A binder for this site has to cover a surface where positive and negative charges lie among aromatic and aliphatic side chains. Packing against the nonpolar groups can bring a charge close to one of its own sign, or strip water from it without supplying a partner. The target is a phage protein from Enterobacteriaceae, possibly a single domain of it, and the binder is a 69-residue minibinder that meets it with two helices.

Target sequence: MEQHTFRLPLDGIDAQDKQQLSQLITRHAAIFERFVMSEFPDDRRYAYQPESFEILSLDDKQFTFRCLTHYFEPCCDRNMHDEHQYTVAYSREGDALVITLDETPWEVV

Starting binder: QSRREELKDELFVLDQQLDALEELIRANPGTPEAEEYKKEYIRLSEQFQVILKAHIAQEKIDEEEAQNQ

Predicted complex (target, then binder):
């Protein structure tokens, strides 16, 4: 098991303003790549799309987001998008929003 | 040949190589040869991901150019 802790600077954002927290997390959508992809260890044709990241709900302890993975099959020029949802805990430490993700690496097939 | 097609052709070649490695790994469980195949599989899978992301980005560029014409 490999965990990675991310610290997102609040930079003056009101930690009680849920919309501003959502915007902060969305600006850092790229940090979720290994977390999302860890659930598809045996399929190389999937890629995480950070521009699809959208927070669905956020409370004082956690948030739920959706995102897309892009599947591309070269032999057939076939593209598909799959939607995923995750619930992630967060906390605050000083002037940072703290998110810990389980990014257990892919298993070799 | 367009940039998008070049990236697709590269992904196609990698797809074939990775499929072949998968078969070799499954055919030789628990052998030193399979461990070497697994190392190569990881390396090529990382390469596939780099090129896949470039292909996705090129698709977006091509779509934006089409909309601006």
């Amino acid at each position: 098991m490999e965990q990675h802790t991310f610290r997102l600077p609040l930079d003056g954002i009101d930690a009680q303003d849920k919309q501003q927290l959502s915007q902060l997390i969305t600006r850092h959508a790229a940090i979720f790549e290994r977390f999302v992809m860890s659930e598809f260890p045996d399929d190389r044709r999937y890629a995480y799309q950070p521009e699809s990241f959208e927070i669905l709900s956020l409370d004082d302890k956690q948030f739920t987001f959706r995102c897309l993975t892009h599947y591309f099959e070269p032999c057939c020029d076939r593209n598909m998008h799959d939607e995923h949802q995750y619930t992630v805990a967060y906390s605050r430490e000083g002037d940072a929003l703290v998110i810990t993700l389980d990014e257990t690496p892919w298993e070799v097939v | 040949q367009s940039r998008r097609e070049e990236l697709k052709d590269e992904l196609f070649v990698l797809d074939q190589q990775l499929d072949a490695l998968e078969e070799l790994i499954r055919a030789n469980p628990g052998t030193p040869e399979a461990e070497e195949y697994k190392k190569e599989y990881i390396r090529l899978s990382e390469q596939f991901q780099v090129i896949l992301k470039a292909h996705i980005a090129q698709e977006k560029i091509d779509e934006e150019e089409a909309q601006n014409q």

All structures and outcomes here are computed rather than measured, with each edit's effect inferred from the predicted interface. Every variant is built on and compared with the reference, the best design so far.

At the start, the binder's first helix lies against the target's Arg44, Arg45, Phe72, Pro74 and Cys75. The second shares much of that patch and also reaches target Tyr46, Ala47, His70, Glu33 and Glu51.

The first variant is p.His55Tyr, in the second helix, where the histidine packs against target Phe72. It comes out behind in the prediction. The model cannot place this binder reliably, so there are no new contacts to explain the loss.

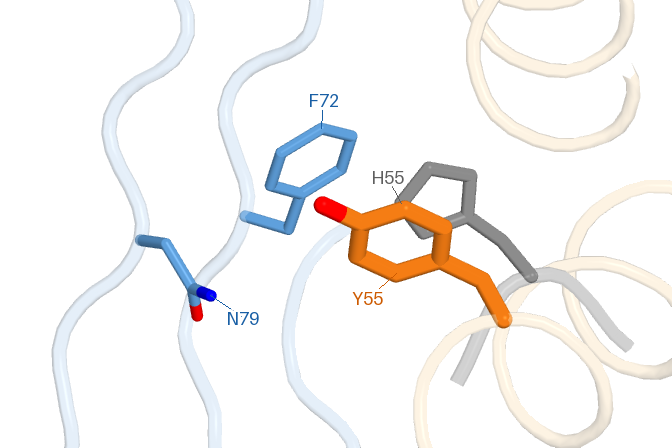
p.His55Tyr beside target Phe72 and Asn79, with the old side chain gray, the new one orange and target residues blue. Here and below, any dashes link polar atoms that lie close in one sampled model; the description keeps to bonds found in a majority of the models.

In p.Glu22Tyr/p.Ser45Thr, the first helix's Glu22 starts out in a salt bridge with target Arg44, while the second helix's Ser45 has no persistent partner. The pair is expected to enhance affinity and becomes the reference. Tyr22 rests on target Val109, and Thr45 grazes target Arg44. New nonpolar packing may compensate for the lost salt bridge, though either edit could be responsible.

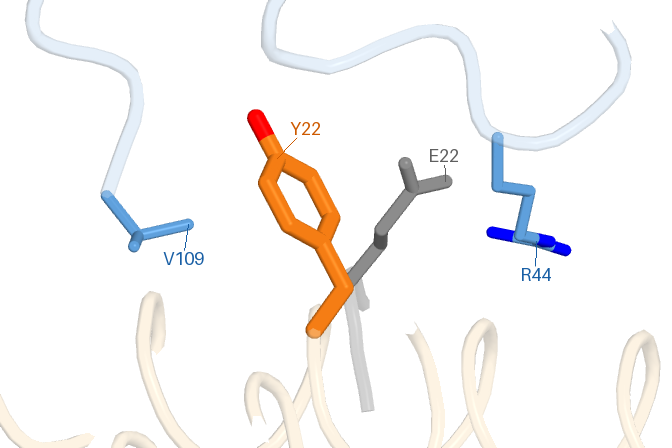
p.Glu22Tyr with target Arg44 and Val109.

On this background, p.His55Tyr again replaces the histidine lying against target Phe72. The edit is predicted to be damaging. Tyrosine keeps the Phe72 contact, but binder Glu59 loses both a hydrogen bond to target Asn79 and its close approach to the like-charged Asp77. The longer ring may disturb this neighbor one helical turn away.

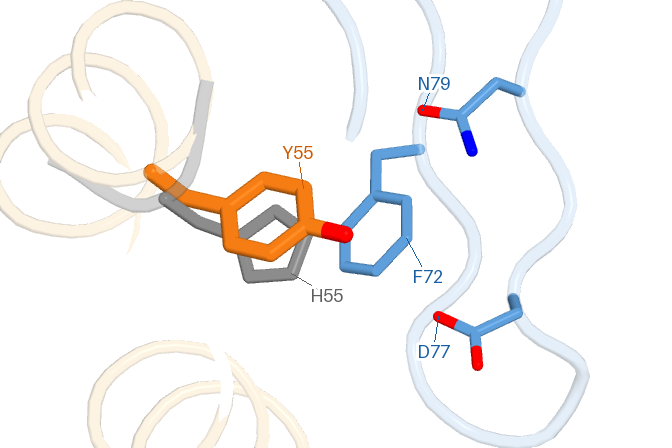
p.His55Tyr with target Phe72, Asp77 and Asn79.

The edit p.Lys53Arg alters a second-helix lysine that forms a salt bridge with target Glu33. Predicted affinity falls sharply, and no dependable arrangement of the complex emerges. Arginine preserves the charge, so its broad, flat guanidinium group may fit less well than lysine's compact amine. A substitution that looks conservative can still be costly.

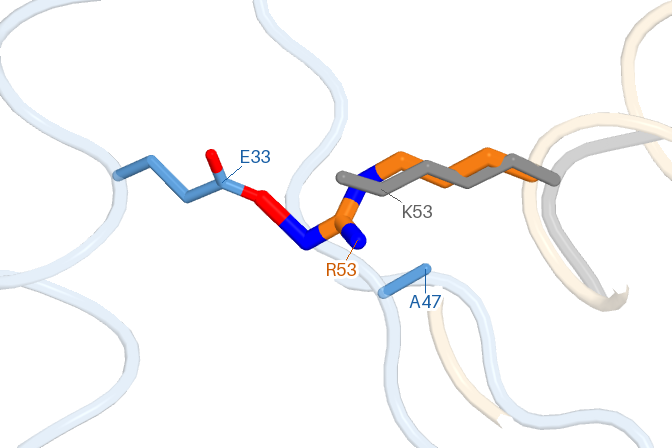
p.Lys53Arg with target Glu33 and Ala47.

The variant p.Asp19Thr/p.Ile56Thr changes both helices: Asp19 pairs with target Arg44, and Ile56 packs against target His70. It comes out far behind in the prediction, with the binder's position unresolved. Threonine lacks the aspartate's charge and offers less nonpolar surface than isoleucine, and either loss could matter.

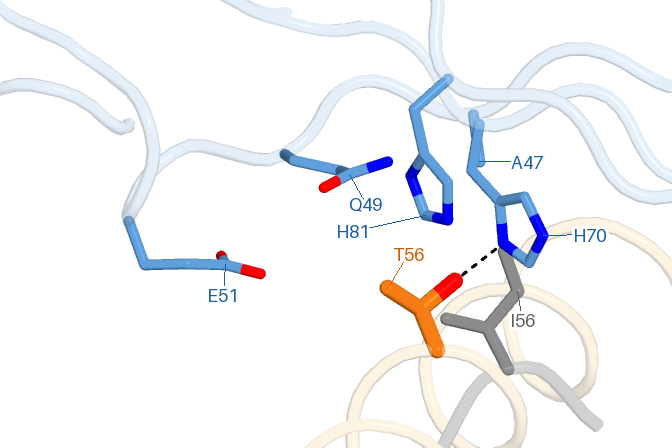
p.Ile56Thr among target Ala47, Gln49, Glu51, His70 and His81.

With p.Leu18Phe/p.Phe48Trp, two hydrophobic side chains grow. Leu18 lies against target Arg44, and Phe48 against Arg44 and Arg45. The combination is expected to reduce affinity greatly, and the modelled complex is too uncertain to read. Arginine's long side chain makes a useful packing surface, but there may be no room here for one or both larger residues.

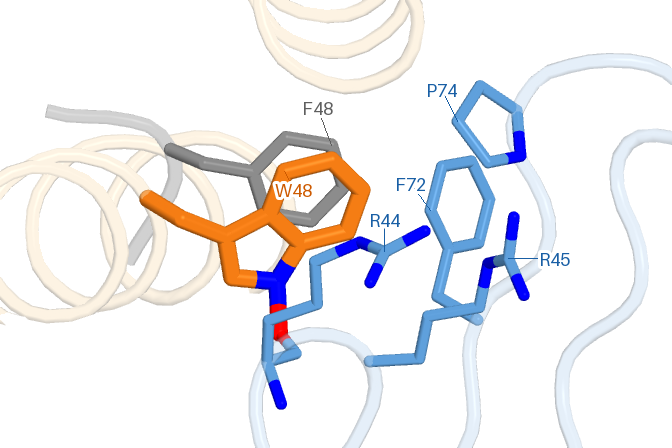
p.Phe48Trp with target Arg44, Arg45, Phe72 and Pro74.

Next is p.Glu59Leu, near the end of the second helix, where the glutamate hydrogen-bonds to target Asn79 and sits close to Asp77. This edit is predicted to be advantageous and enters the reference. Leucine only brushes target His70 and Asn79, while binder Lys38 gains packing on target Val109. With so little direct contact, the likely benefit is relief of repulsion from Asp77, apparently worth more than the hydrogen bond.

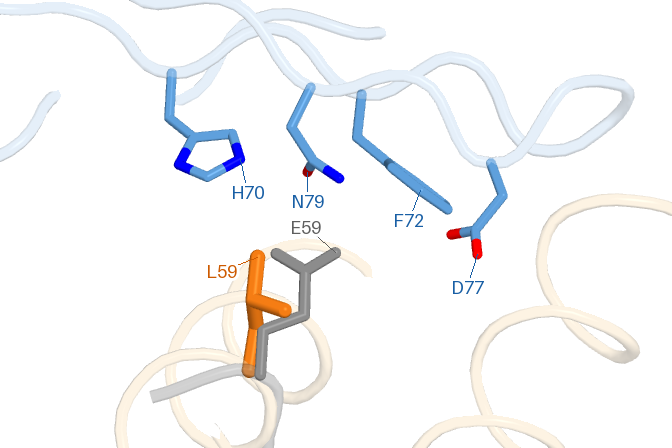
p.Glu59Leu with target His70, Phe72, Asp77 and Asn79.

In p.Ile42Leu/p.His55Tyr, the outgoing isoleucine of the second helix just grazes target Val108, and the histidine packs on target Phe72. The variant comes out ahead in the prediction, so both edits are kept. Leu42 has no stable partner, and binder Lys8 loses its packing on target Asp77. Tyr55 retains Phe72 and adds a hydrogen bond to Asp77. Tyrosine fell behind twice with Glu59 present, so removing that carboxylate may have freed its hydroxyl to reach Asp77. A contribution from Leu42 cannot be excluded.

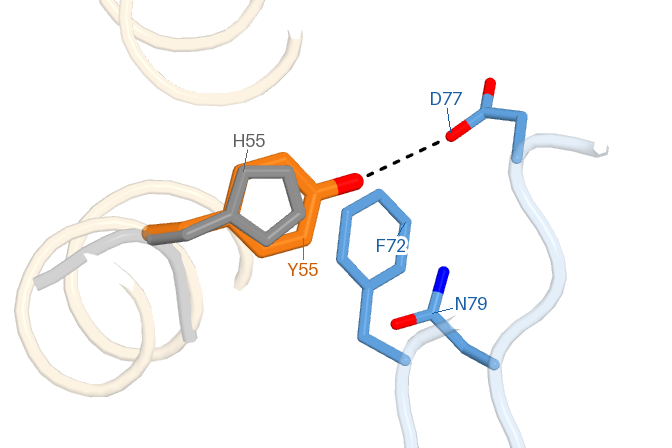
p.His55Tyr with target Phe72, Asp77 and Asn79.

The charge reversal p.Lys60Glu replaces a lysine that hydrogen-bonds to the target's Gln49 and forms a salt bridge with its Glu51. It is expected to reduce affinity. Glu60 now lies near Glu51, a like charge. Elsewhere, binder Ile25, Lys38 and Leu42 gain packing on target Val108, as Lys38 leaves Val109. Losing the lysine's polar contacts plausibly outweighs those gains on this background.

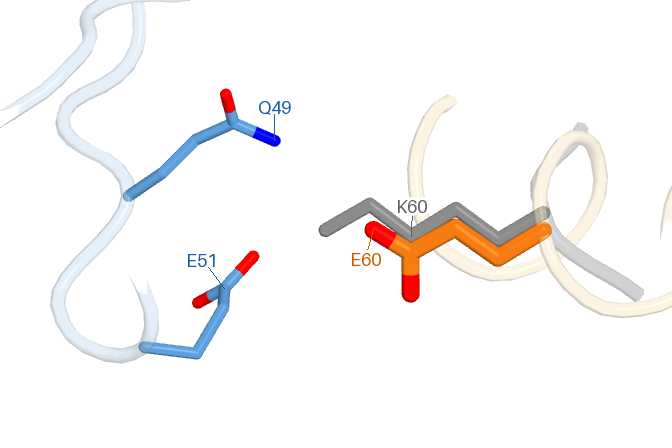
p.Lys60Glu with target Gln49 and Glu51.

The variant p.Lys53Arg/p.Ile56Gln edits the partners of target Glu33 and His70, respectively. The prediction puts it far behind and yields no trustworthy binding geometry. Since Arg53 alone was already very costly, this says little about glutamine at position 56.

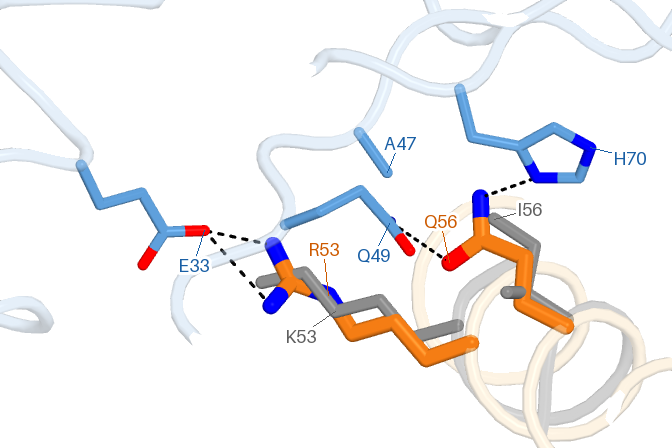
p.Ile56Gln and p.Lys53Arg with target Glu33, Ala47, Gln49 and His70.

Then comes p.Asp15Ser/p.Lys53Arg. The first helix's Asp15 forms salt bridges with target Arg44 and Arg45, makes a backbone hydrogen bond with Arg44 and packs on Pro74, while Lys53 pairs with target Glu33. The edits are predicted to be severely damaging, and the binder's placement is again uncertain. Neutral serine cannot replace those salt bridges, but Arg53 could account for the result by itself.

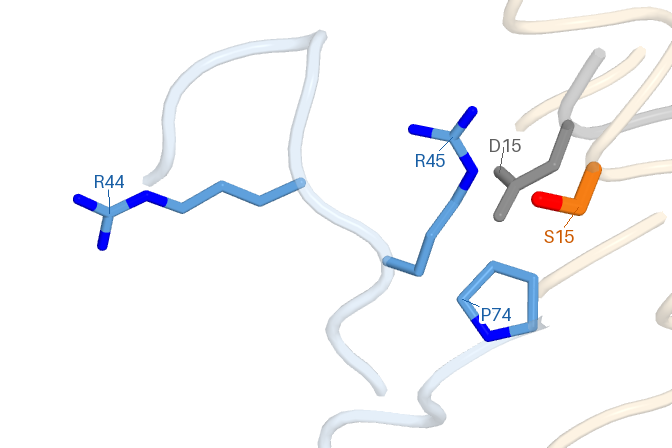
p.Asp15Ser with target Arg44, Arg45 and Pro74.

In the first helix, p.Leu11Phe enlarges a leucine that packs against target Phe72 and Pro74. A large drop in affinity is expected. Phenylalanine keeps both partners and reaches target Arg45, but binder Asp15 loses contact with Pro74. The ring probably crowds a patch that leucine already fills, so touching more of the target need not mean fitting it better.

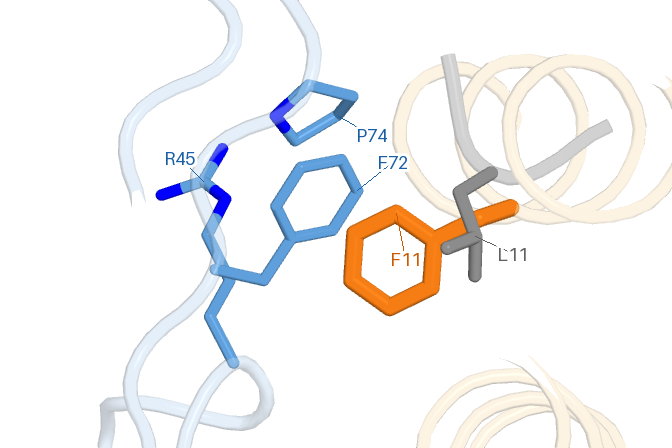
p.Leu11Phe with target Arg45, Phe72 and Pro74.

The variant p.Leu18Met/p.Leu52Ala replaces two leucines. Leu18 rests on target Arg44, and Leu52, in the second helix, spans target Arg45, Tyr46, Ala47 and Phe72. It comes out far behind in the prediction, without a convincing docked structure. Alanine would probably leave a cavity in the middle of the interface, although the flexible methionine may also contribute.

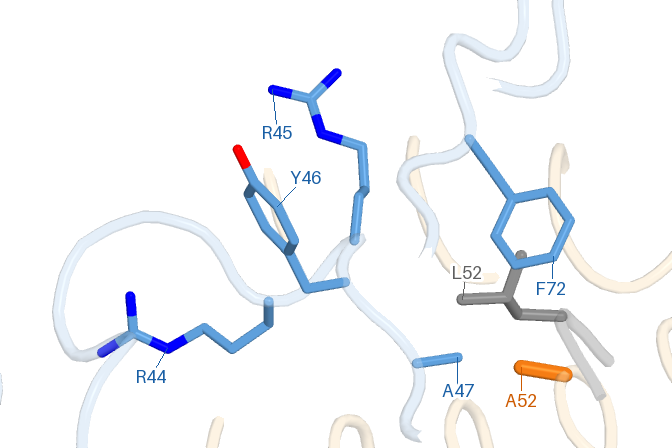
p.Leu52Ala with target Arg44, Arg45, Tyr46, Ala47 and Phe72.

In p.Glu6Arg/p.Tyr22Glu/p.Lys60Glu, the first helix's Glu6 has no lasting target contact, Tyr22 packs on target Val109, and Lys60 engages target Gln49 and Glu51. Together the edits are predicted to be advantageous, and all pass into the reference. Arg6 also lacks a partner, Glu22 keeps the Val109 contact, and Glu60 again sits near Glu51. Binder Lys8 gains a salt bridge with target Asp77, Leu42 reaches target Trp106, Lys38 moves from Val109 to Val108, and Leu52 loses target Tyr46. Because p.Lys60Glu alone fell behind, the gain seems to need one or both accompanying edits, perhaps through a small shift of the whole binder. The edited residues' own contacts do not explain it.

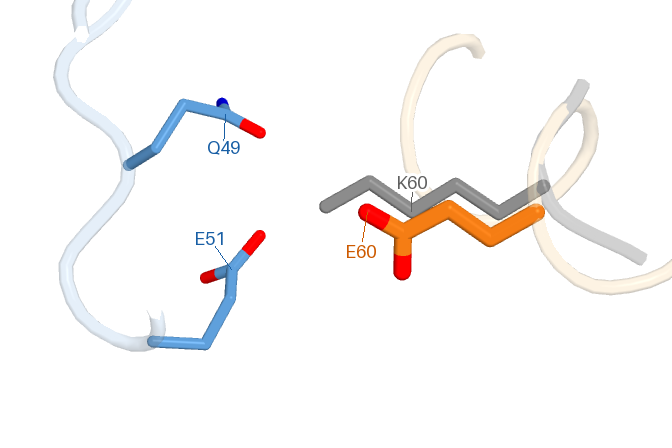
p.Lys60Glu with target Gln49 and Glu51.

For p.Phe48Thr/p.Glu60Leu, the outgoing phenylalanine packs on target Arg44, Arg45 and Pro74, and the glutamate lies near target Glu51. This variant is expected to reduce affinity greatly. Thr48 touches only Arg44, and Leu60 finds no consistent partner. Binder Leu52 regains target Tyr46, but Lys8 loses its Asp77 salt bridge, Asp15 its Pro74 contact, and binder Gln49 its hydrogen bond to the Arg44 backbone. The ring may have been bracing this network, though its removal is not tested alone.

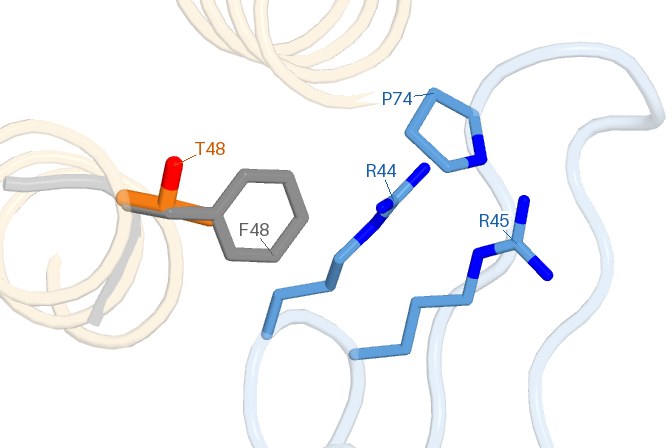
p.Phe48Thr with target Arg44, Arg45 and Pro74.

Late in the first helix, p.Ile25Thr changes a side chain that packs against target Val108. Here the prediction places the variant behind. Threonine loses that contact, while binder Tyr41 gains a hydrogen bond to target Arg44. Both residues are beta-branched, so threonine's shorter reach and greater polarity are the likely reasons it suits the valine less well.

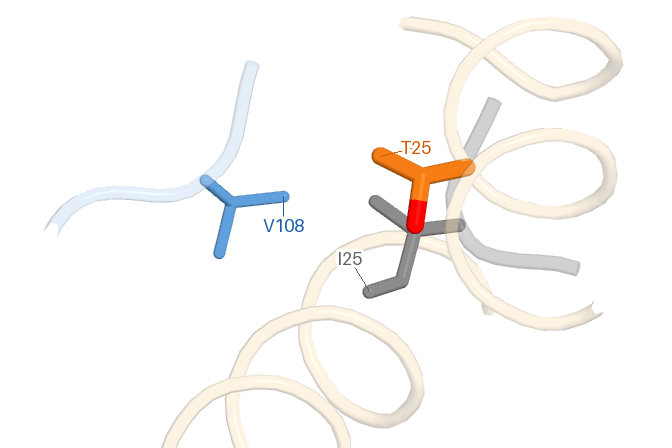
p.Ile25Thr with target Val108.

The variant p.Leu18Gln/p.Gln49Trp/p.Tyr55His spans much of the interface. Leu18 packs on target Arg44, and binder Gln49 hydrogen-bonds to the backbone of target Arg44 and Tyr46 while touching Trp106. Tyr55 engages target Phe72 and Asp77. The set is predicted to be very damaging. Gln18 keeps its packing and adds a hydrogen bond to Arg44. Trp49 contacts target Glu33, Met37, Ala47 and Trp106, but retains only the Tyr46 backbone bond, and His55 keeps only Phe72. Peripheral contacts shift, and binder Phe48 and Leu52 lose Arg44 and Arg45, respectively. Lost hydrogen bonds and loosened central packing may outweigh the new surface, but no single edit can be blamed.

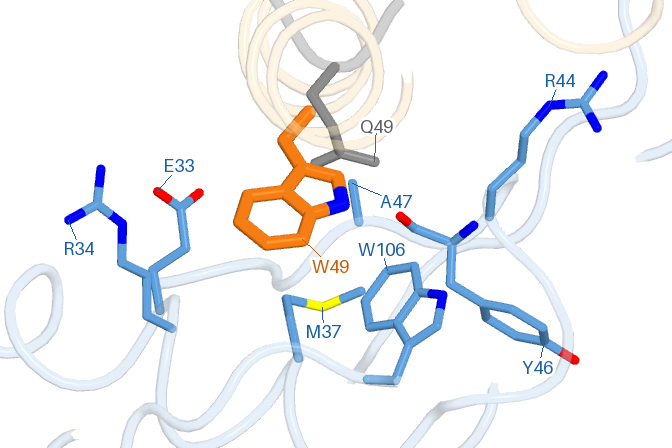
p.Gln49Trp with target Glu33, Arg34, Met37, Arg44, Tyr46, Ala47 and Trp106.

The edit p.Glu60Asn neutralizes the glutamate next to target Glu51. It comes out behind in the prediction, so the reference stands. Asparagine makes only glancing contact with Glu51. Removing a like charge might have been expected to help, as it did at position 59, and the contacts do not explain why it fails to here.

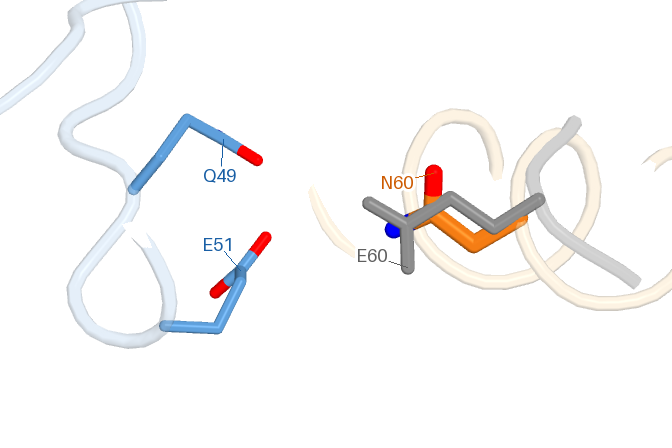
p.Glu60Asn with target Gln49 and Glu51.

The best design is therefore the one produced by p.Glu6Arg/p.Tyr22Glu/p.Lys60Glu. Relative to the start it carries p.Glu6Arg/p.Ile42Leu/p.Ser45Thr/p.His55Tyr/p.Glu59Leu/p.Lys60Glu, with position 22 back at glutamate. It comes out far ahead of the starting binder in the prediction, and its interface is modelled with confidence.

Final binder: QSRRERLKDELFVLDQQLDALEELIRANPGTPEAEEYKKEYLRLTEQFQVILKAYIAQLEIDEEEAQNQ

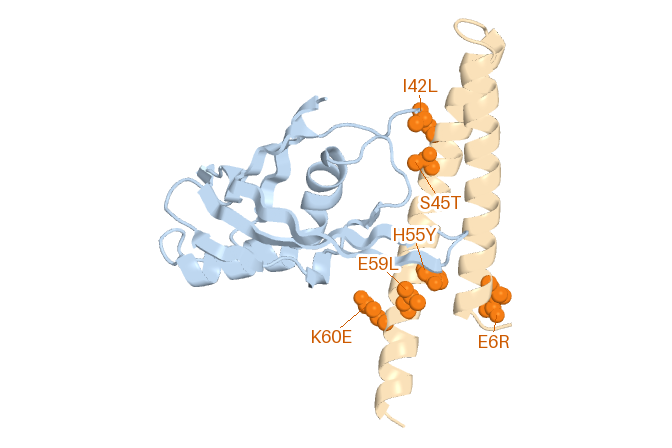
The final complex, with the target pale blue, the binder pale orange and side chains that differ from the start as orange spheres.

The predictions favor a closely fitted nonpolar center, with binder Leu11, Phe12, Leu18, Phe48 and Leu52 covering the target's Arg44, Arg45, Ala47, Phe72, Pro74 and Cys75, and Ile56 against His70. Around it, the favored design places acidic Asp15 and Asp19 by the target arginines, a Gln49 amide against the target backbone, and lysines at 8 and 53 by target Asp77 and Glu33. Much of this rests on contacts and combined edits rather than isolated tests.

Near target Asp77, the predictions prefer uncharged leucine at 59, and tyrosine at 55 only in the company of Leu59 and Leu42. The target's Trp106, Val108 and Val109 offer further packing for binder positions 22, 25, 38, 41, 42 and 45, with isoleucine preferred to threonine at 25. Position 60 depends on its background and follows no simple charge rule. The clearest things to avoid are phenylalanine at 11 and arginine at 53, and the combined edits also argue against shrinking Leu52 or changing the size of Phe48.